The starting design is a nanobody modelled against an HPt domain-containing protein from a Planctomycetota bacterium. No assay stands behind anything here: structures and binding effects are all computed.

Target: MNQHPAFDHQRINSLTELFGNSDAVRDLYIEFLDSCPERLAVIKQGVIDRRADLIEFAAHAIHGTSANIGVLNIEETSAAIQSVAHQHQFALVGAYVSELEEQIDGLREHIDLRAVI

Starting nanobody: QVQLVESGGGSVQAGGSLRLSCVASGDTSSLRAMGWFRQAPGKEREGVAALAIRTRKTYYADSVKGRFTVSLDNAKNTVYLQMNSLKPEDTALYYCAAARIVPPGGLPEELYDYWGQGTQVTVSA

A model of the two together, with the target as the first chain:
């Protein structure tokens, strides 16, 4: 089951004011979502190869963008991936990746069904 | 460090309700999840309900869905467990726990860093 997104509406409102329109903010979400498959693939391969550095690098990219555009659940899960990968807990990384995929799918579904966030 | 203090346990007849409270104190700004666990006599401890603090996402064991509700009063650093339609099978020692990262699925106890001492809930037939 896909997870419903959890938004930081204060952050989204700030972005809307900064860019002057909600279409620009929605485009940031689309660009984020389009970047996720490659980054997820790096994390998954890092688990197989036991490469904490690759996992942390890809998870950091997801974390930074999700924080900037205000997607709280993805931000929380990507931060957790960085933390457990740093400690070389690769099985836990795998469990978090499964949750992150549900969150990304839920966000994609939300964006596809709506003109605004 | 974080300290957790549960309250609200007691005895109730089947079909009744109880509300558990857990107050967190100390370095609470580091917390990302709070949850409730229980251990019945002769059984292993199990996750009951949990809440992710920033997203407010809630997690429930199948055995309590629709009957129990977890909630958070962030201003008071207090998590609650509202337990309705109580059954004798709900009799257990209930623990509050807190974590610095949101566990995957919310309920794996191994990722909870801080634990309360427990409060007894007894449900008589």
């Amino acid at each position: 089951m896909n997870q419903h997104p959890a938004f930081d509406h204060q952050r989204i409102n700030s972005l809307t004011e900064l860019f002057g329109n909600s279409d620009a903010v929605r485009d940031l979400y689309i660009e984020f979502l389009d970047s996720c498959p490659e980054r997820l693939a790096v994390i998954k391969q890092g688990v197989i190869d036991r490469r904490a550095d690759l996992i942390e690098f890809a998870a950091h990219a997801i974390h930074g963008t999700s924080a900037n555009i205000g997607v709280l659940n993805i931000e929380e899960t990507s931060a957790a991936i960085q933390s457990v990968a740093h400690q070389h807990q690769f099985a836990l990384v795998g469990a978090y990746v499964s949750e992150l995929e549900e969150q990304i799918d839920g966000l994609r579904e939300h964006i596809d069904l709506r003109a605004v966030i | 460090q974080v300290q957790l203090v549960e309250s609200g346990g007691g005895s109730v007849q089947a079909g009744g309700s109880l509300r558990l409270s857990c107050v967190a104190s100390g370095d609470t700004s580091s917390l990302r999840a709070m949850g409730w666990f229980r251990q019945a006599p002769g059984k292993e401890r199990e996750g009951v309900a949990a809440l992710a603090i920033r997203t407010r996402k809630t997690y429930y064991a199948d055995s309590v869905k629709g009957r129990f509700t977890v909630s958070l009063d962030n201003a008071k650093n207090t998590v609650y467990l509202q337990m309705n339609s109580l059954k004798p099978e709900d009799t257990a020692l209930y623990y509050c726990a807190a974590a610095r990262i949101v566990p995957p699925g919310g309920l794996p106890e191994e990722l909870y860093d801080y634990w309360g001492q427990g409060t007894q809930v007894t449900v008589s037939a």

Numbering runs sequentially along each chain, without an antibody scheme. The binder sits on a mostly helical, acidic surface. Its R32 (CDR1) and R54 (CDR2) form salt bridges with target E76 and E75, respectively. Also in CDR2, T55 rests against target A6, L72 and N73, and K57 against Q3. In CDR3, V102 makes a backbone hydrogen bond to target Y96, P104 lies against A95 and Y96, and L111 meets L92.

Each step mutates the baseline, the best binder so far.

## Step 1: positions 54 and 59

The variant R54->K with Y59->G is predicted to be strongly affinity-lowering. The model cannot place it reliably. In CDR2, R54 pairs with target E75 and Y59 grazes E99. Lysine keeps the charge but loses arginine's forked tip, while glycine removes a whole ring. Either could be responsible.

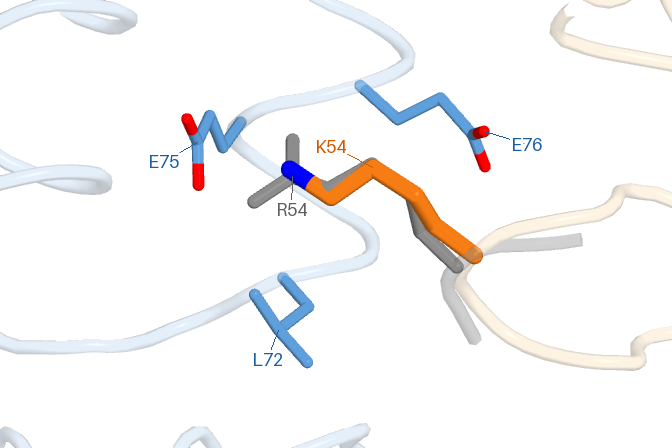
R54->K near target L72, E75 and E76, with the old side chain gray, the new one orange and target residues blue. These views use one predicted model apiece and draw its polar contacts as dashes; the text counts only contacts that most of the models share.

## Step 2: positions 52 and 105

For A52->G with G105->F, predicted binding is higher. CDR2 position 52 makes no lasting target contact either way. In CDR3, G105 only brushes target E99, whereas F105 lies against S98, E99 and E102 and makes a backbone hydrogen bond to E99. Binder L111 also gains target Y96. The ring plausibly covers exposed helix surface, though the mutations are not separated. Both enter the baseline.

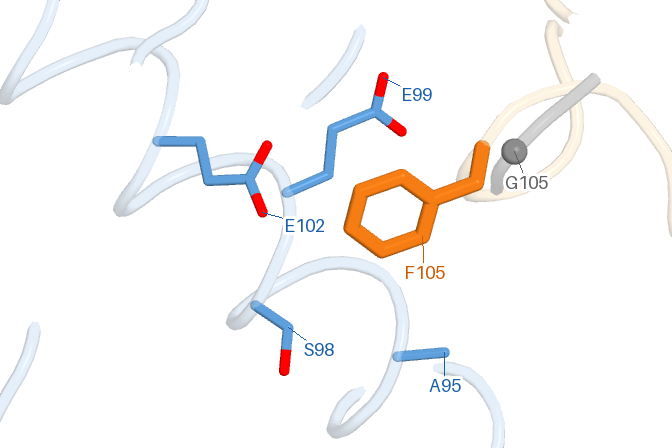
G105->F beside target A95, S98, E99 and E102.

## Step 3: positions 28 and 105

What T28->I with F105->L produces is weaker predicted binding. Neither residue at CDR1 position 28 holds a target contact. L105 merely skims target E99, losing the ring's packing and the backbone hydrogen bond. New contacts elsewhere, including binder I101 with target A80, apparently fail to compensate.

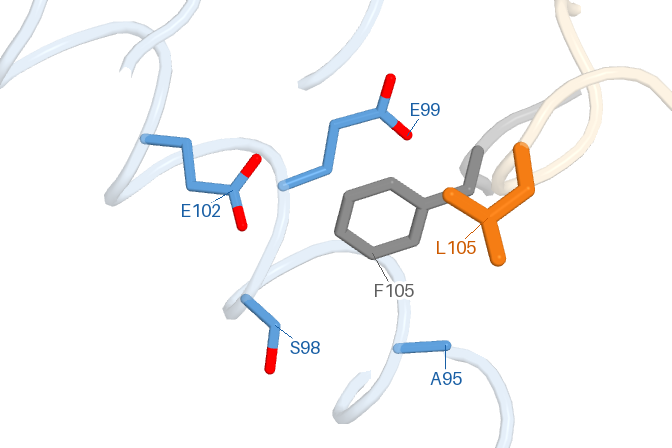
F105->L beside target A95, S98, E99 and E102.

## Step 4: position 54

Per the model, binding after R54->N moves downward. In this baseline, R54 forms salt bridges with target E75 and E76. Asparagine, shorter and neutral, offers only a hydrogen bond to E76, which seems a poor exchange beside acidic side chains.

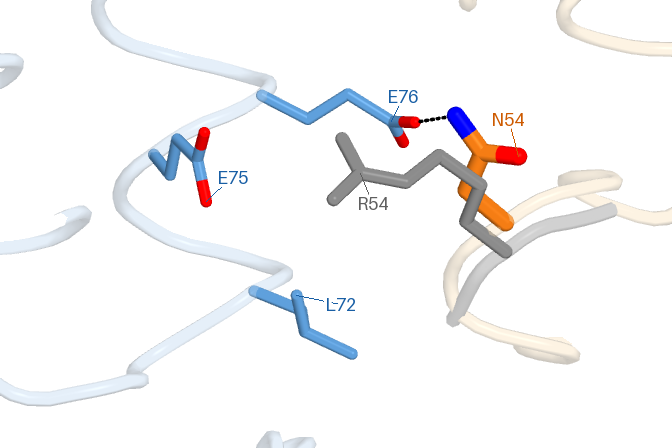
R54->N near target L72, E75 and E76.

## Step 5: positions 32 and 104

The variant R32->V with P104->G is predicted to lower affinity sharply. No dependable binding arrangement emerges. Valine cannot replace R32's salt bridge to target E76, and glycine lacks the ring that P104 sets against A95 and Y96. We cannot apportion the loss between them.

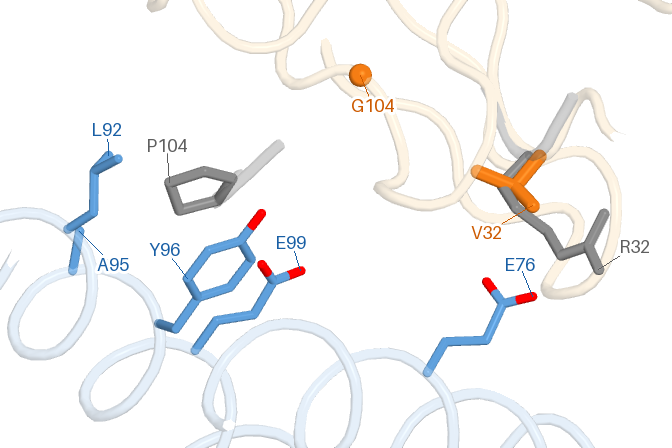
P104->G and R32->V, laid onto the earlier design's pose, with target E76, L92, A95, Y96 and E99.

## Step 6: position 103

For P103->M, predicted binding is much lower. P103, in CDR3, has only glancing contact with target Y96 and E99, yet the variant's placement becomes uncertain. Proline restricts the backbone, so it may hold the loop in shape for its neighbors.

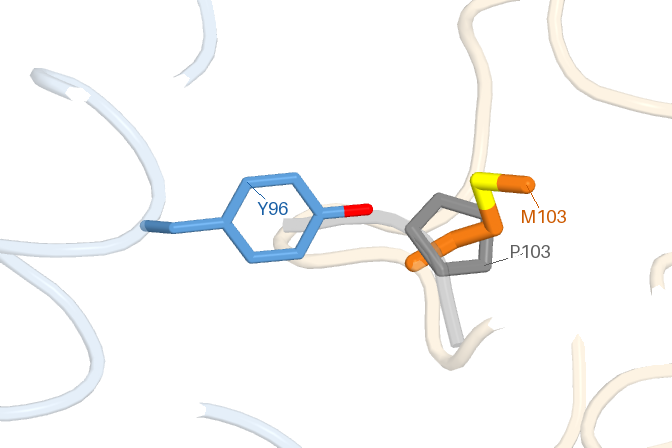
P103->M near target Y96.

## Step 7: positions 55 and 59

T55->A with Y59->K yields weaker binding in the model. Alanine keeps target N73 but no longer reaches A6 or L72. Y59 hydrogen-bonds to target E99 in this baseline, while lysine hardly meets it despite the complementary charge. Both losses may contribute.

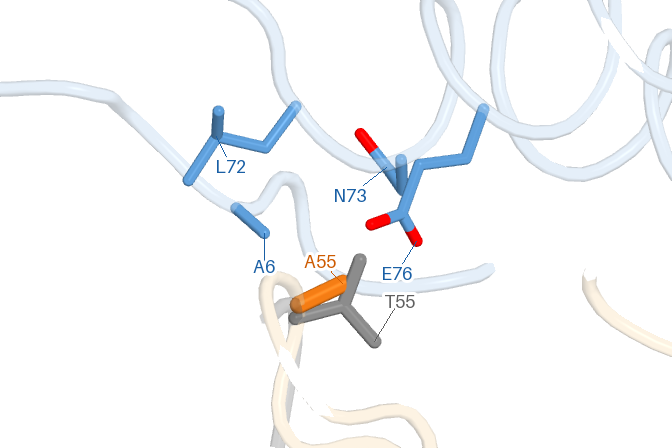
T55->A among target A6, L72, N73 and E76.

## Step 8: position 54

After R54->L, modelled binding moves downward. The salt bridges to target E75 and E76 give way to faint contact with L72 and E76. Neither a polar nor a hydrophobic neutral residue matches arginine, suggesting that charge and reach matter here.

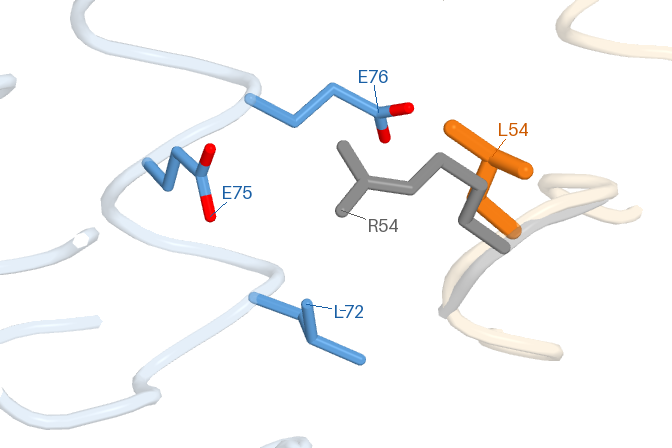
R54->L near target L72, E75 and E76.

## Step 9: positions 55 and 105

The variant T55->V with F105->L is predicted to be markedly affinity-lowering. Valine, shaped much like threonine, retains target A6, L72 and N73. L105 keeps no lasting hold on the target, making it the likelier cause.

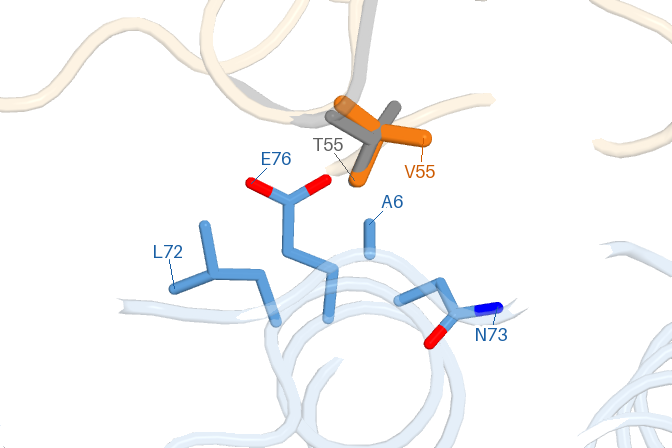
T55->V among target A6, L72, N73 and E76.

## Step 10: position 103

For P103->L, computed binding is far lower. As with methionine, the model finds no trustworthy placement. Since proline's own contacts are so light, lost backbone restraint is again a reasonable inference.

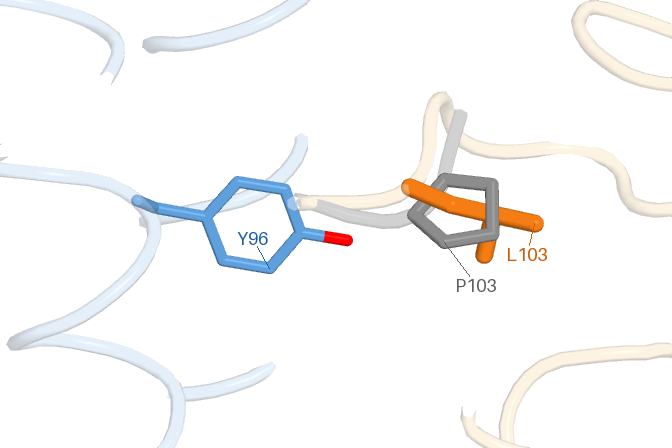
P103->L near target Y96.

## Step 11: position 105

What F105->L produces alone is much weaker predicted binding. Leucine just brushes target E99, giving up S98, E102 and the backbone hydrogen bond. Binder I101 and P104 gain target A80 and L92, respectively, without rescuing it. This isolates position 105, where a broad, flat ring seems to fit better than a branched chain.

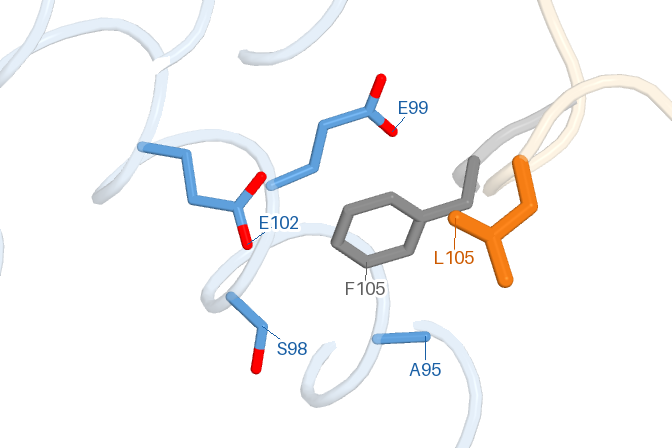
F105->L beside target A95, S98, E99 and E102.

## Step 12: position 57

Per the model, binding after K57->Q moves sharply upward. Both lysine and glutamine rest against target Q3, so the contacts do not explain the gain. A neutral amide may be easier to accommodate there than a charge. Q57 joins the baseline.

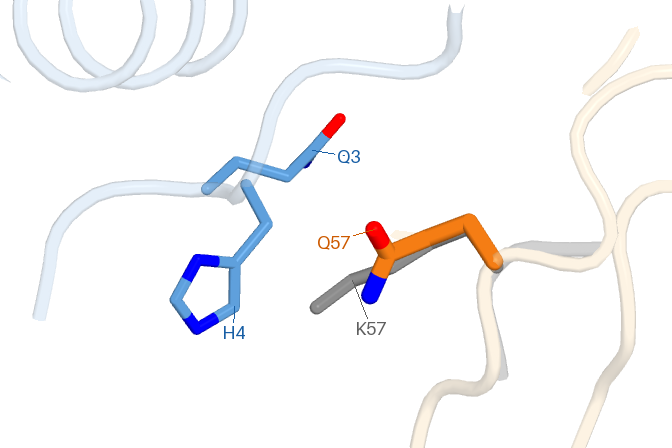
K57->Q near target Q3 and H4.

## Step 13: position 100

The variant R100->T is predicted to be roughly affinity-preserving. Neither side chain at this CDR3 position engages the target steadily, so an arginine without a partner appears to add little. The baseline keeps R100.

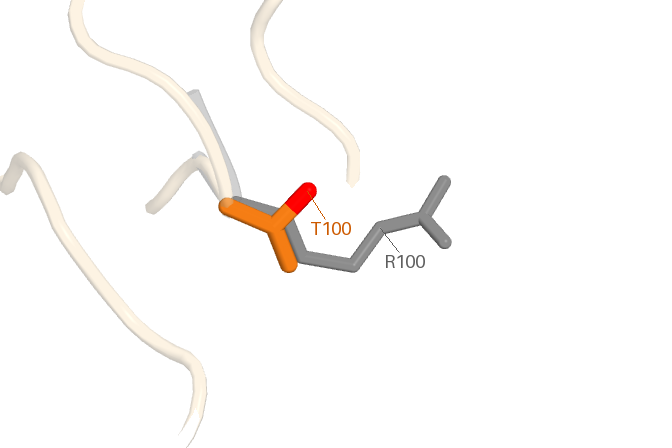
R100->T, with no target residue close enough to be drawn.

## Step 14: position 101

For I101->T, predicted binding is about steady. In CDR3, isoleucine's light touch on target Y96 is exchanged for threonine's contact with A80. A new contact need not bring an improvement, and I101 stays.

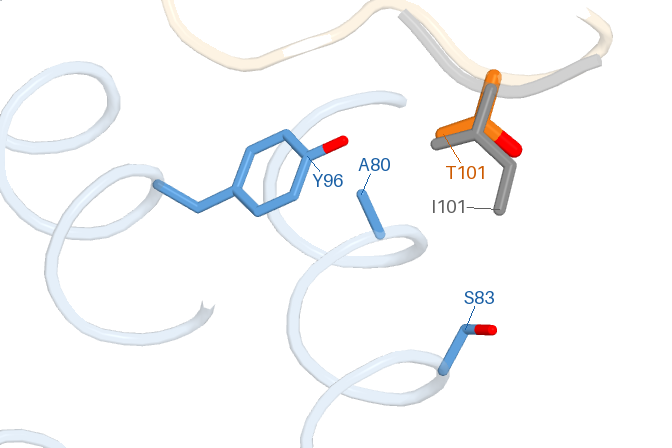
I101->T near target A80, S83 and Y96.

## Step 15: positions 55 and 57

T55->F with Q57->N gives weaker computed binding. F55 keeps threonine's partners and adds target E76, but binder R54 loses its packing against that glutamate, perhaps through crowding. The shorter N57 lets go of target Q3. Either mutation could account for the decline.

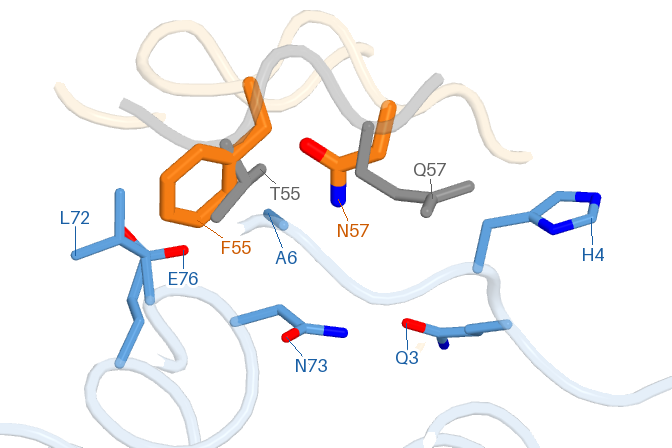
T55->F and Q57->N with target Q3, H4, A6, L72, N73 and E76.

## Step 16: positions 59 and 103

After Y59->L with P103->E, modelled binding falls steeply, and the binder's position is unresolved. Leucine cannot make Y59's hydrogen bond to target E99. Glutamate removes the proline and brings negative charge toward an acidic surface. The result fits the earlier losses at 103 without isolating a cause.

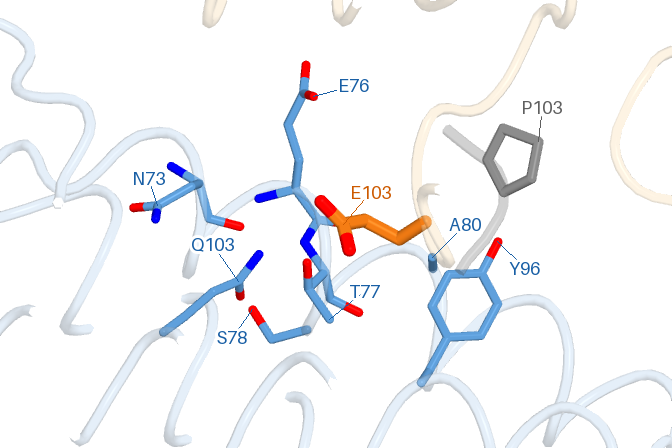
P103->E, laid onto the earlier design's pose, with nearby target residues including E76, A80 and Y96.

## Step 17: positions 28 and 102

The variant T28->I with V102->P is predicted to be affinity-enhancing. Position 28 still has no steady target partner. P102 keeps the backbone hydrogen bond to target Y96 and adds contact with E76, while binder Y59 now also presses against target E99. Another proline may stiffen CDR3 usefully, although neither mutation is tested alone. Both are kept.

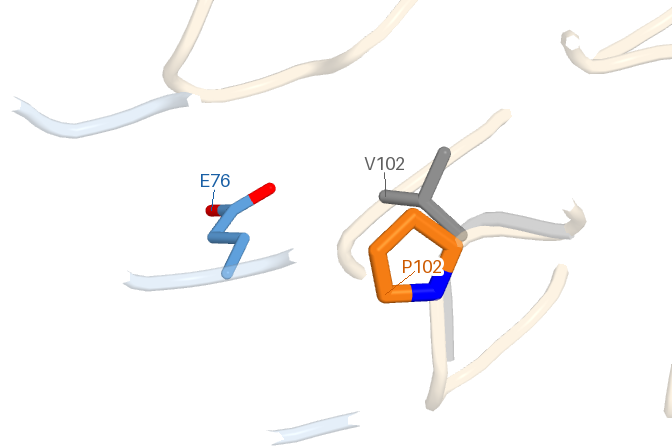
V102->P near target E76.

## What the target wants

The best design carries T28->I, A52->G, K57->Q, V102->P and G105->F. Its interface is modelled with confidence, and its predicted binding is far better than the starting design's.

Final nanobody: QVQLVESGGGSVQAGGSLRLSCVASGDISSLRAMGWFRQAPGKEREGVAALGIRTRQTYYADSVKGRFTVSLDNAKNTVYLQMNSLKPEDTALYYCAAARIPPPFGLPEELYDYWGQGTQVTVSA

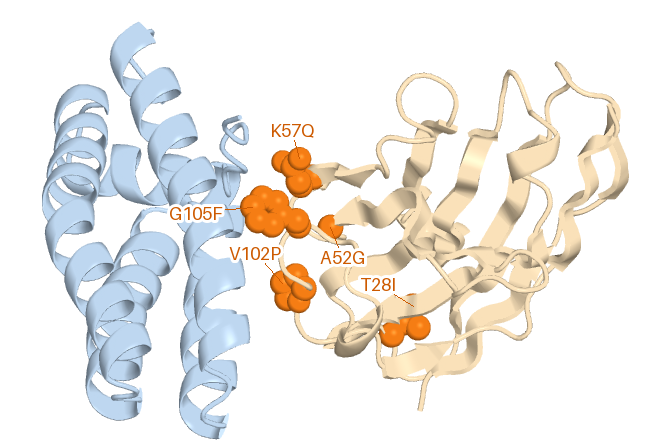
The final complex, with the target pale blue, the binder pale orange and side chains that differ from the start as orange spheres.

The predictions favor long, positive side chains facing target E75 and E76, as binder R54 and R32 provide; only R54 is tested alone. Along the helix from target L92 to E102, they favor a proline-rich CDR3 at 102 to 104, followed by an aromatic ring at 105, with L111 against target L92.

In CDR2, they favor glutamine at 57 beside target Q3. With evidence only from paired mutations, they also support a compact threonine at 55 against target A6, L72 and N73, and tyrosine at 59 bonding to target E99. Binder positions 100 and 101 tolerate threonine.

The changes to avoid, on these predictions, are neutral residues at 54, leucine at 105, and replacing P103, which appears to matter far more than its light contacts suggest.